Mutating a minibinder against an Arenimonas STAS/SEC14 domain protein

The target was a STAS/SEC14 domain-containing protein from Arenimonas.

Target sequence: MTWKVQYLADEDVVQVTAQGLHDRAMLRELTRDAVAAGHRHGTPRFLIDHRLTRLALGTAEIFDMPKRGEDAGFGNQLRIAILIDADGPARADFEFYAVQCGNLGIHFMRLFFDRDQAMEWLKSDRRPPG

Starting minibinder: MSEDLKKLLKKQLKQAEKSDDEEVRKEVKKKLKKVVKYVDEEEEFRKKGDEKGAEKARAKKMIQHVEIQRILKKDKKRREKKKKKKKKQ

Predicted complex (target, then binder):
Amino acid sequence: MTWKVQYLADEDVVQVTAQGLHDRAMLRELTRDAVAAGHRHGTPRFLIDHRLTRLALGTAEIFDMPKRGEDAGFGNQLRIAILIDADGPARADFEFYAVQCGNLGIHFMRLFFDRDQAMEWLKSDRRPPG
Amino acid sequence: MSEDLKKLLKKQLKQAEKSDDEEVRKEVKKKLKKVVKYVDEEEEFRKKGDEKGAEKARAKKMIQHVEIQRILKKDKKRREKKKKKKKKQ
Repeated sequence: MTWKVQYLADEDVVQVTAQGLHDRAMLRELTRDAVAAGHRHGTPRFLIDHRLTRLALGTAEIFDMPKRGEDAGFGNQLRIAILIDADGPARADFEFYAVQCGNLGIHFMRLFFDRDQAMEWLKSDRRPPG
Repeated sequence: MSEDLKKLLKKQLKQAEKSDDEEVRKEVKKKLKKVVKYVDEEEEFRKKGDEKGAEKARAKKMIQHVEIQRILKKDKKRREKKKKKKKKQ
């Protein structure tokens, strides 16, 4: 198993912990599992821990991924914190994804190196501008 | 170089050419040339069986892609602010 989905009741957050090499199909399934858990527990807050993840994706695949993203029925309350390893081999891949998300006006997702900062953001009422 | 990557590079160049800022156009072109360079380096290392070298070259390529997208995002925001200010005058 290359990812696990947990509901953190105290924080009201769906946590996904991923590891190993992920391709596009695996990321799509991971997203589907997370979304289902969000609906099951009634929370729009997601922590996706990719600190142990490597990506088997080409640049063009990463560039096109945000175009297929949806709020998945959470409206403007959706928040996705992606936790990555600052020294990990996938950092540039995730940064490219995040910049492309921003270019498309996708503001419900943010990258973090620090779990506490990610959880603090997920709990805040602040919305990204624009 | 893959056809998908060629399409991406052309798209990024097209985005840069929308800018009225010559430095944005020059800088994106420069970084696109570096992307091609690191693609070639990655291929050479894999041909030699040097997987560590290939991974390092790939990371350098991805860093250039991040920088290109950051430049294009900043320029797009600047152009949009210009349009809004012009409409209010």

All structures here were computed, and every verdict on binding is a prediction drawn from those models, not a measurement.

1. R58K and H65S changed the binder's third helix. R58 had hydrogen-bonded to the backbone of target L57 and formed a salt bridge with target D93, while H65 lay against target T59 and F96. The complex with this variant was predicted to be looser than with the parent, here the starting design. No reliable binding position emerged. Lysine keeps the charge but offers fewer hydrogen bonds, and serine covers less surface than a ring, so either could have been responsible.

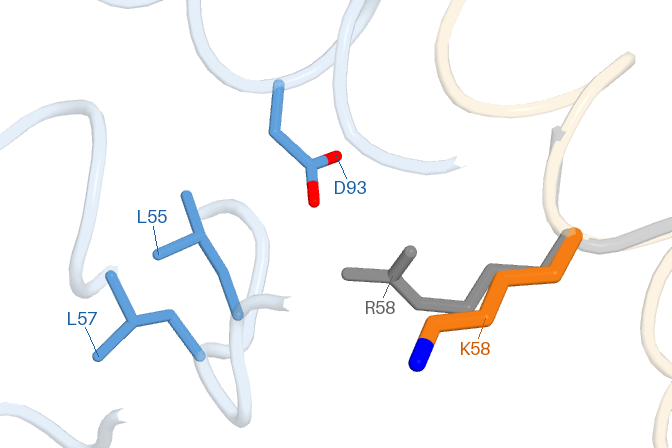
R58K laid onto the parent's pose near target L55, L57 and D93, with the old side chain gray, the new one orange and target residues blue. Each close-up shows one of several predicted models, with close polar atoms joined by dashes; the text goes by what most predictions agree on, which may be fewer bonds.

2. Q12F replaced a glutamine in the binder's first helix that had no lasting contact with the target. Model output: improved binding. The new ring settled against target F63 and F96, and covering those aromatics probably outweighed the loss of binder R70's contact with target V99 and binder K73's with target N103. This variant became the parent.

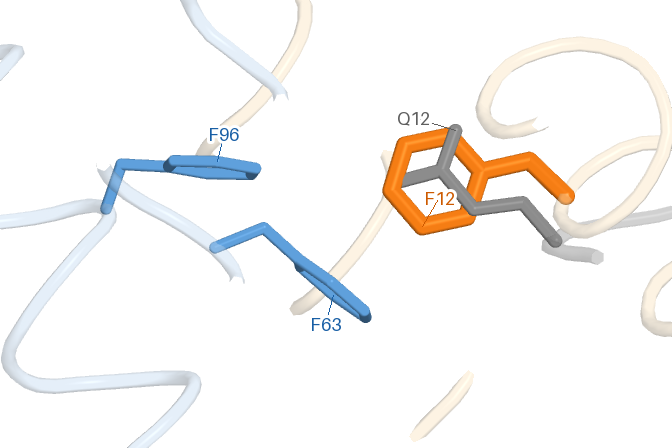
Q12F beside target F63 and F96.

3. Q69S shortened a third-helix residue that rested on target F96 and V99 and hydrogen-bonded to Q100. The thing to know about this mutation is that it weakened the predicted interaction. The model could not place the binder with confidence. Serine is polar too, but it was probably too short to supply glutamine's packing or its hydrogen bond.

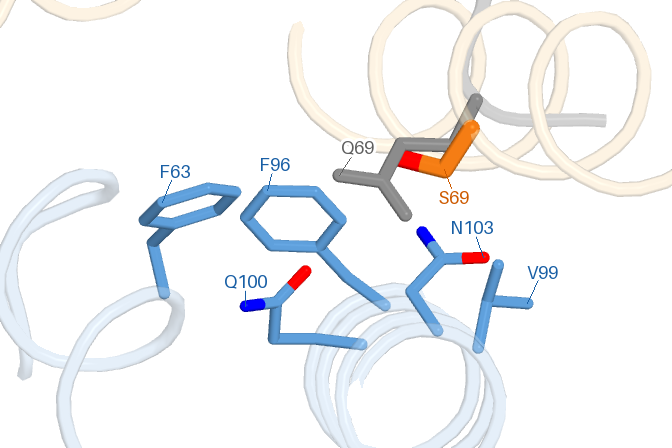
Q69S with target F63, F96, V99, Q100 and N103.

4. V66W and R70N came together in the third helix. V66 had nestled against target A92, E95 and F96, whereas R70 only grazed target E95 and V99. I'd call the pair a big loser for predicted binding. The binder's placement became uncertain. Tryptophan may have been too large for the valine's site, though asparagine, which favors helices less than arginine, could have contributed.

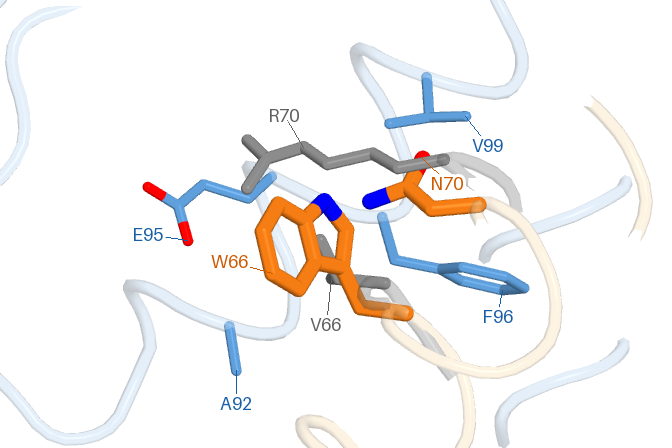
V66W and R70N near target A92, E95, F96 and V99.

5. V66Y changed that same valine alone, at its contact with target A92, E95 and F96. The modeled complex was much looser than the parent's, again without a dependable binding position. Both variants with a large aromatic here had fared badly, which suggested that the target helix left room for only a compact side chain.

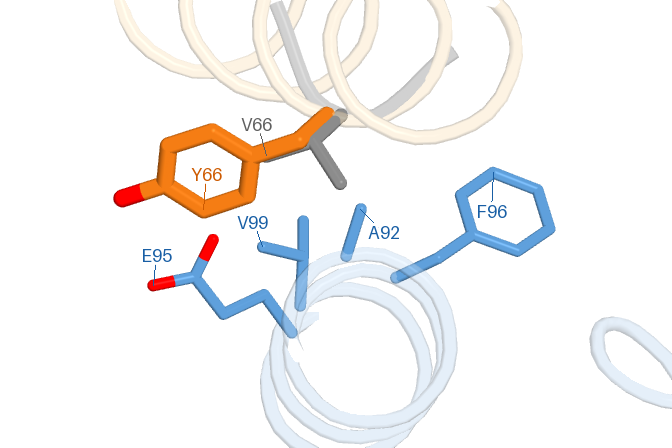
V66Y overlaid on the parent's pose, with target A92, E95, F96 and V99.

6. L5Q and R58Y altered a first-helix leucine touching target T59 and the arginine that bonded to target D93 and the L57 backbone. Model output: severely impaired binding. There was no trustworthy pose to inspect. Glutamine made a hydrophobic contact polar, and tyrosine put a bulky, uncharged ring where the salt bridge had been, but their effects could not be separated.

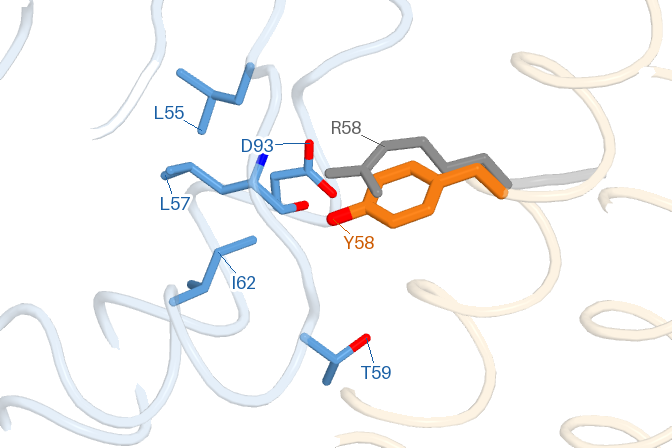
R58Y superimposed on the parent's pose near target L55, L57, T59, I62 and D93.

7. E55Q and H65Q were both in the third helix, where E55 formed a salt bridge with target R54 and H65 leaned on target T59 and F96. The main point is that the pair greatly weakened the computed interaction. The model did not settle on a binding position. Neutralizing the glutamate and removing the ring beside target F96 were both plausible causes.

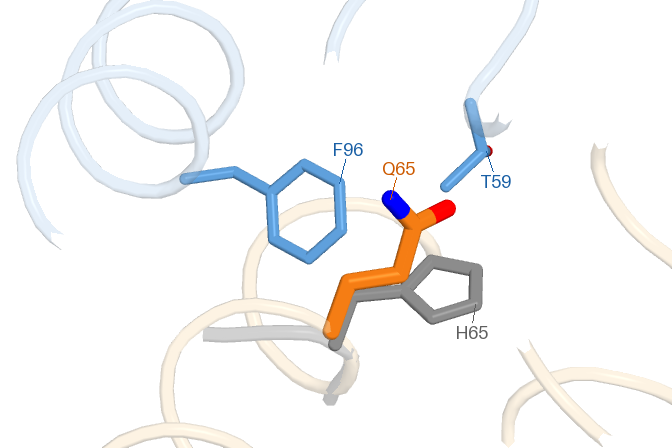
H65Q placed on the parent's pose beside target T59 and F96.

8. R58H and H65F replaced the arginine bonded to target D93 and the L57 backbone, and the histidine lying on target T59 and F96. I'd call this pair a big winner for predicted binding. H58 packed against target D93 and hydrogen-bonded to it, while F65 kept the old histidine's partners. Binder K11 also gained contact with target F63, and binder Q69 gained a hydrogen bond to the backbone of target F96. Phenylalanine plausibly suited the aromatic patch better while a compact donor satisfied the aspartate, but neither mutation could be credited alone. Both went into the new parent.

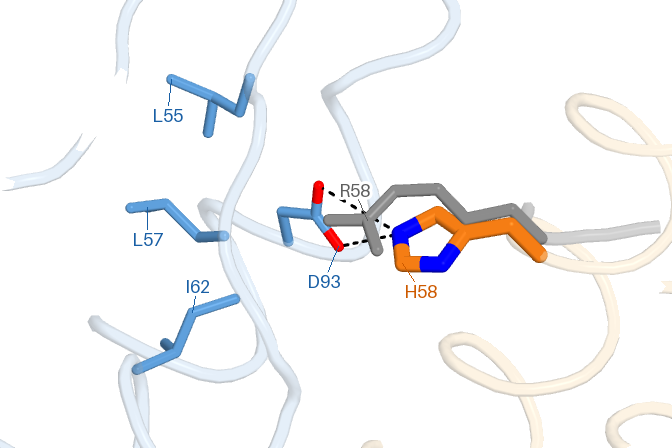
R58H with target L55, L57, I62 and D93.

9. Q69A trimmed the binder glutamine that now bonded to the backbone of target F96 and packed against F96 and V99. This complex was predicted to be looser than the parent's. Alanine retained only the V99 contact, although binder R70 and K73 picked up target V99 and N103, respectively. Those peripheral gains apparently did not repay the lost hydrogen bond and packing at F96.

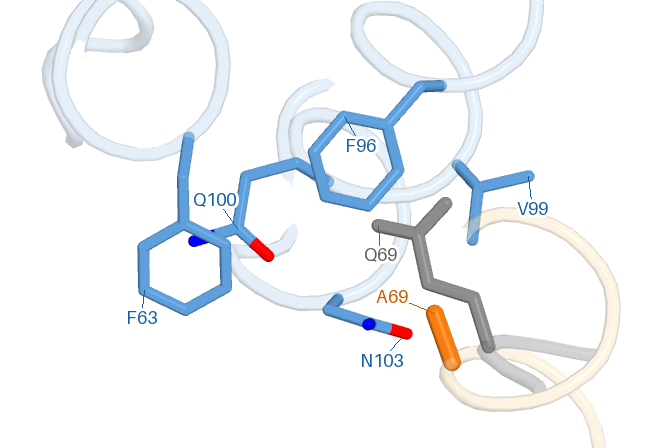
Q69A among target F63, F96, V99, Q100 and N103.

10. L8Y and Q69Y introduced a tyrosine into each of the binder's contacting helices. L8 had touched target T59 and F63, and Q69 had held target F96 and V99. Model output: strongly impaired binding. Y8 kept only F63. Y69 spread over target F96, V99, Q100 and N103, hydrogen-bonding to Q100 instead of the F96 backbone. Binder K61, M62 and F65 found new partners, but binder K11, F12 and M62 lost target F63, F96 and D93, respectively. The added bulk, from either tyrosine or both, seemed to have shifted the binder into a poorer fit.

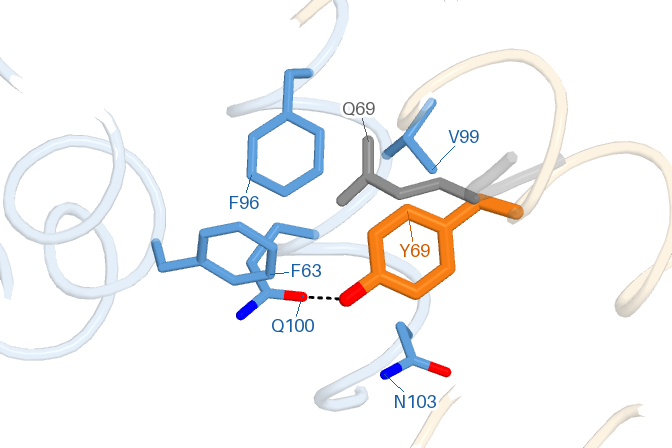
Q69Y with target F63, F96, V99, Q100 and N103.

11. F12H swapped the binder ring that spanned target F63 and F96. The thing to know is that it sharply weakened the predicted interaction. Histidine touched only F63. Binder E55 also lost its salt bridge to target R54, binder M62 lost target D93, and binder Q69 traded its bond to the target F96 backbone for one to N103. Together with the original glutamine, this suggested that position 12 needed a hydrophobic side chain able to reach both target rings.

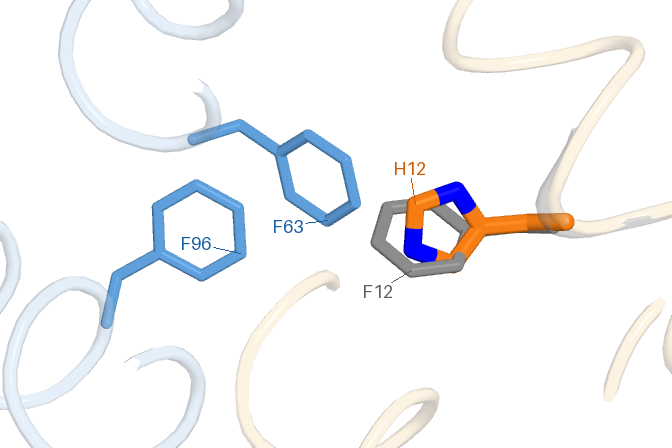
F12H next to target F63 and F96.

12. E55M replaced the binder glutamate that paired with target R54 and rested on target P89, both loop residues. I'd call it a loser for predicted binding. Methionine preserved the P89 contact but could not form a salt bridge, so the missing charge was the likely cost.

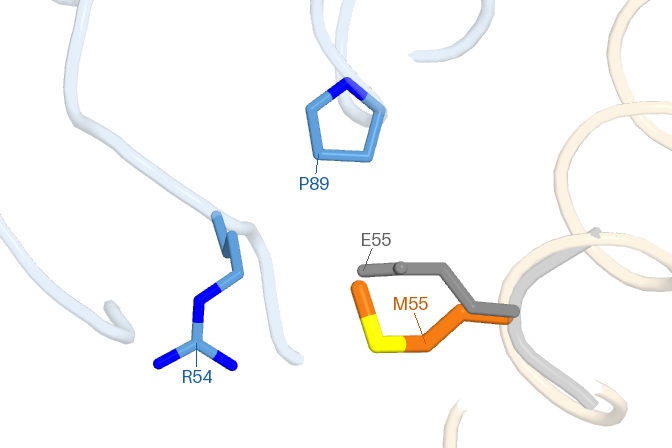
E55M near target R54 and P89.

13. E55P put proline in place of the same glutamate, the partner of target R54 and P89. The resulting complex was expected to be looser than the parent's. Proline made no persistent contact with the target. It lacked both charge and reach, and it may also have strained the binder's third helix.

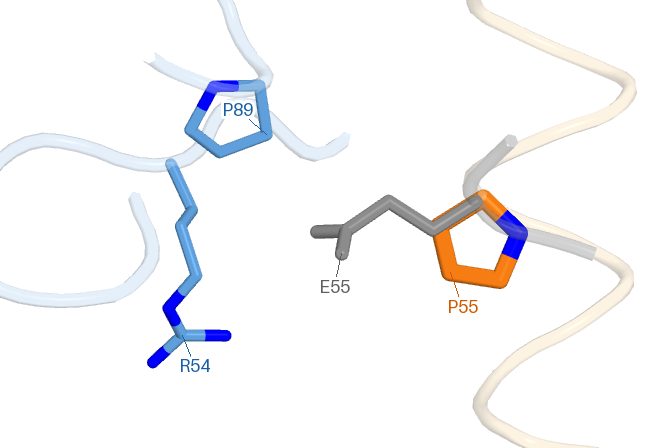
E55P with target R54 and P89.

14. L5A shortened a first-helix leucine that only brushed target T59 and A60. Model output: heavily impaired binding. Alanine had no regular target contact. Binder D4 gained target A60 and binder L8 gained target F96, while binder Q69 lost its bond to the F96 backbone. The leucine's light contacts did not explain so large a drop; it may have helped position the first helix.

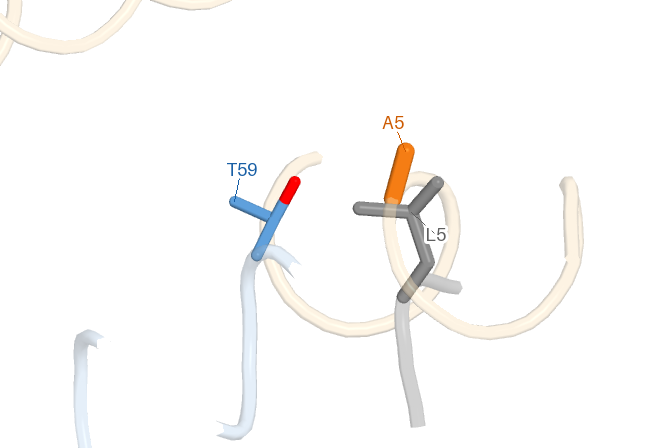
L5A beside target T59.

15. H58F changed the binder histidine that packed against and hydrogen-bonded to target D93. What matters here is that it greatly weakened the modeled interaction, leaving no convincing pose. Phenylalanine cannot donate a hydrogen bond and probably left the aspartate covered but unsatisfied. The earlier tyrosine and lysine were donors, but came with other mutations and may have had the wrong geometry.

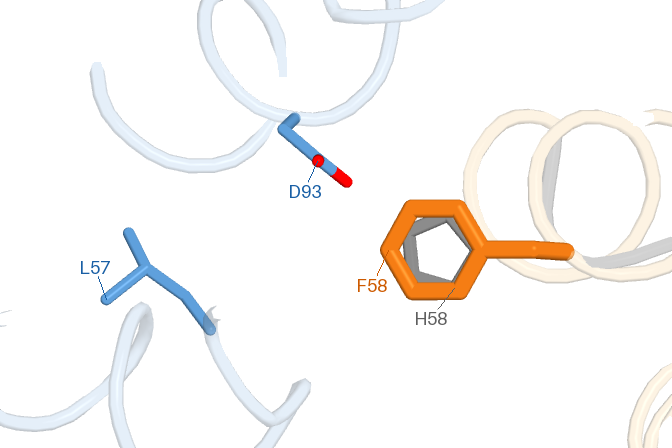
H58F set onto the parent's pose near target L57 and D93.

16. E55D kept the charge of the binder residue contacting target R54 and P89 but shortened it by one carbon. I'd call it a loser for predicted binding. Aspartate held neither partner steadily, and binder Q69 lost its bond to the target F96 backbone. Taken with methionine and proline, this implied that length and charge both mattered at position 55.

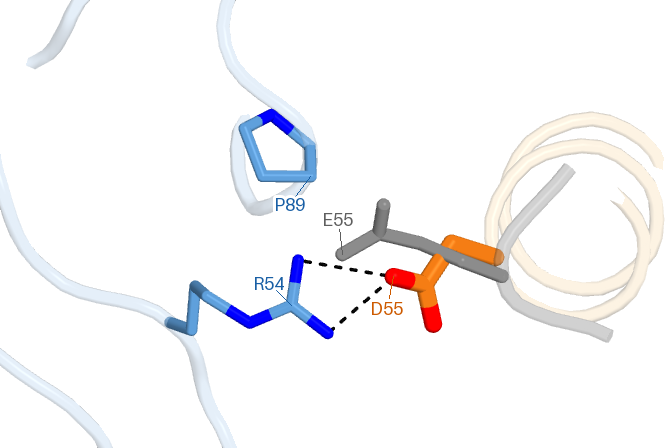
E55D alongside target R54 and P89.

17. K11Y replaced a first-helix lysine lying against target F63. The complex with this variant was predicted to be tighter than with the parent. Tyrosine kept the F63 contact, and binder R70 gained a salt bridge with target E95. A ring probably complemented F63 better, and the swap removed a positive charge that had been close to target K67 in the starting design. This variant became the parent.

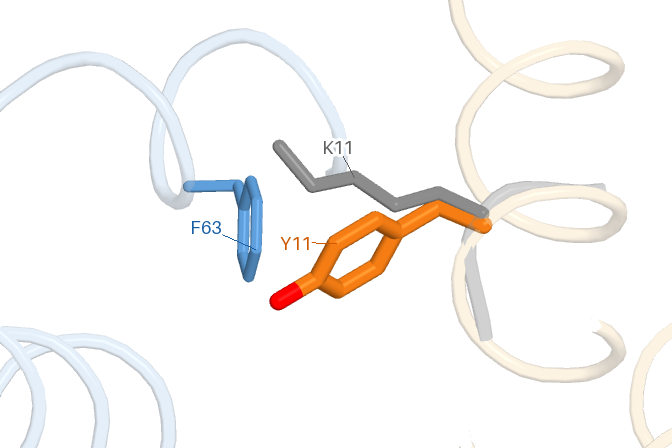
K11Y beside target F63.

18. L9I and Q69A combined a first-helix position that had no stable target contact with the glutamine that packed on target F96 and V99 and bonded to the F96 backbone. Model output: impaired binding. I9 likewise stayed off the target, and A69 kept only V99. Binder R70 and K73 touched target V99 and N103, but R70 lost its salt bridge to target E95. The resemblance to variant 9 pointed to Q69A as the likely cause, though L9I was never tested alone.

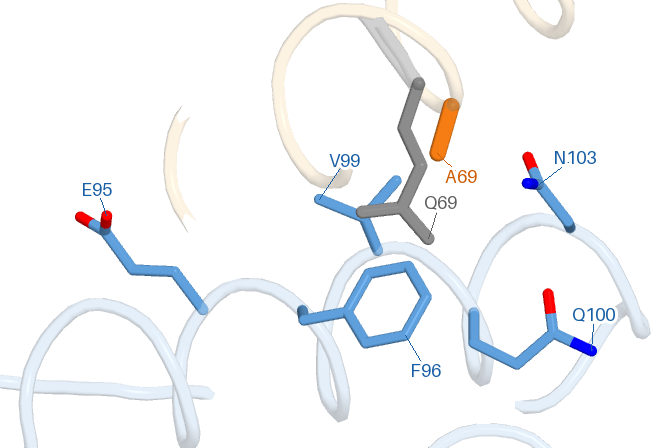
Q69A near target E95, F96, V99, Q100 and N103.

The best design overall was variant 17, carrying K11Y, Q12F, R58H and H65F. It was predicted to bind far better than the starting design, and its interface was modeled with confidence.

Final sequence: MSEDLKKLLKYFLKQAEKSDDEEVRKEVKKKLKKVVKYVDEEEEFRKKGDEKGAEKAHAKKMIQFVEIQRILKKDKKRREKKKKKKKKQ

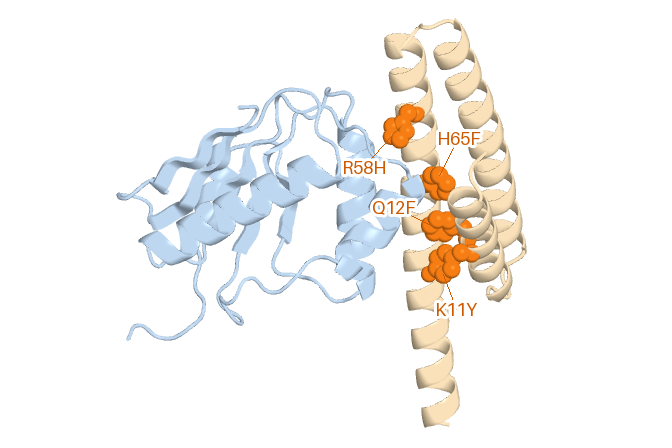
The whole final complex, with the target pale blue, the binder pale orange and the side chains that differ from the start as orange spheres.

For this target, the predictions favored hydrophobic cover over F63, F96 and neighboring T59. On the binder, that meant aromatics at 11, 12 and 65, supported by L8 and by M62, which touched target T59, A92, D93 and F96. A compact valine suited position 66, and L5 was worth keeping despite its light contact.

Around that patch, the models preferred polar side chains of the right length: binder H58 bonding to target D93, binder Q69 reaching the target F96 backbone, and binder R70 pairing with target E95. Glutamate was the best residue tried at binder position 55. It rested on target P89, although its earlier salt bridge to target R54 was not a steady feature of the final model.

The predictions argued against polar residues at binder position 12, large aromatics at 66, phenylalanine at 58, shorter side chains at 5 and 69, and any loss of charge or reach at 55.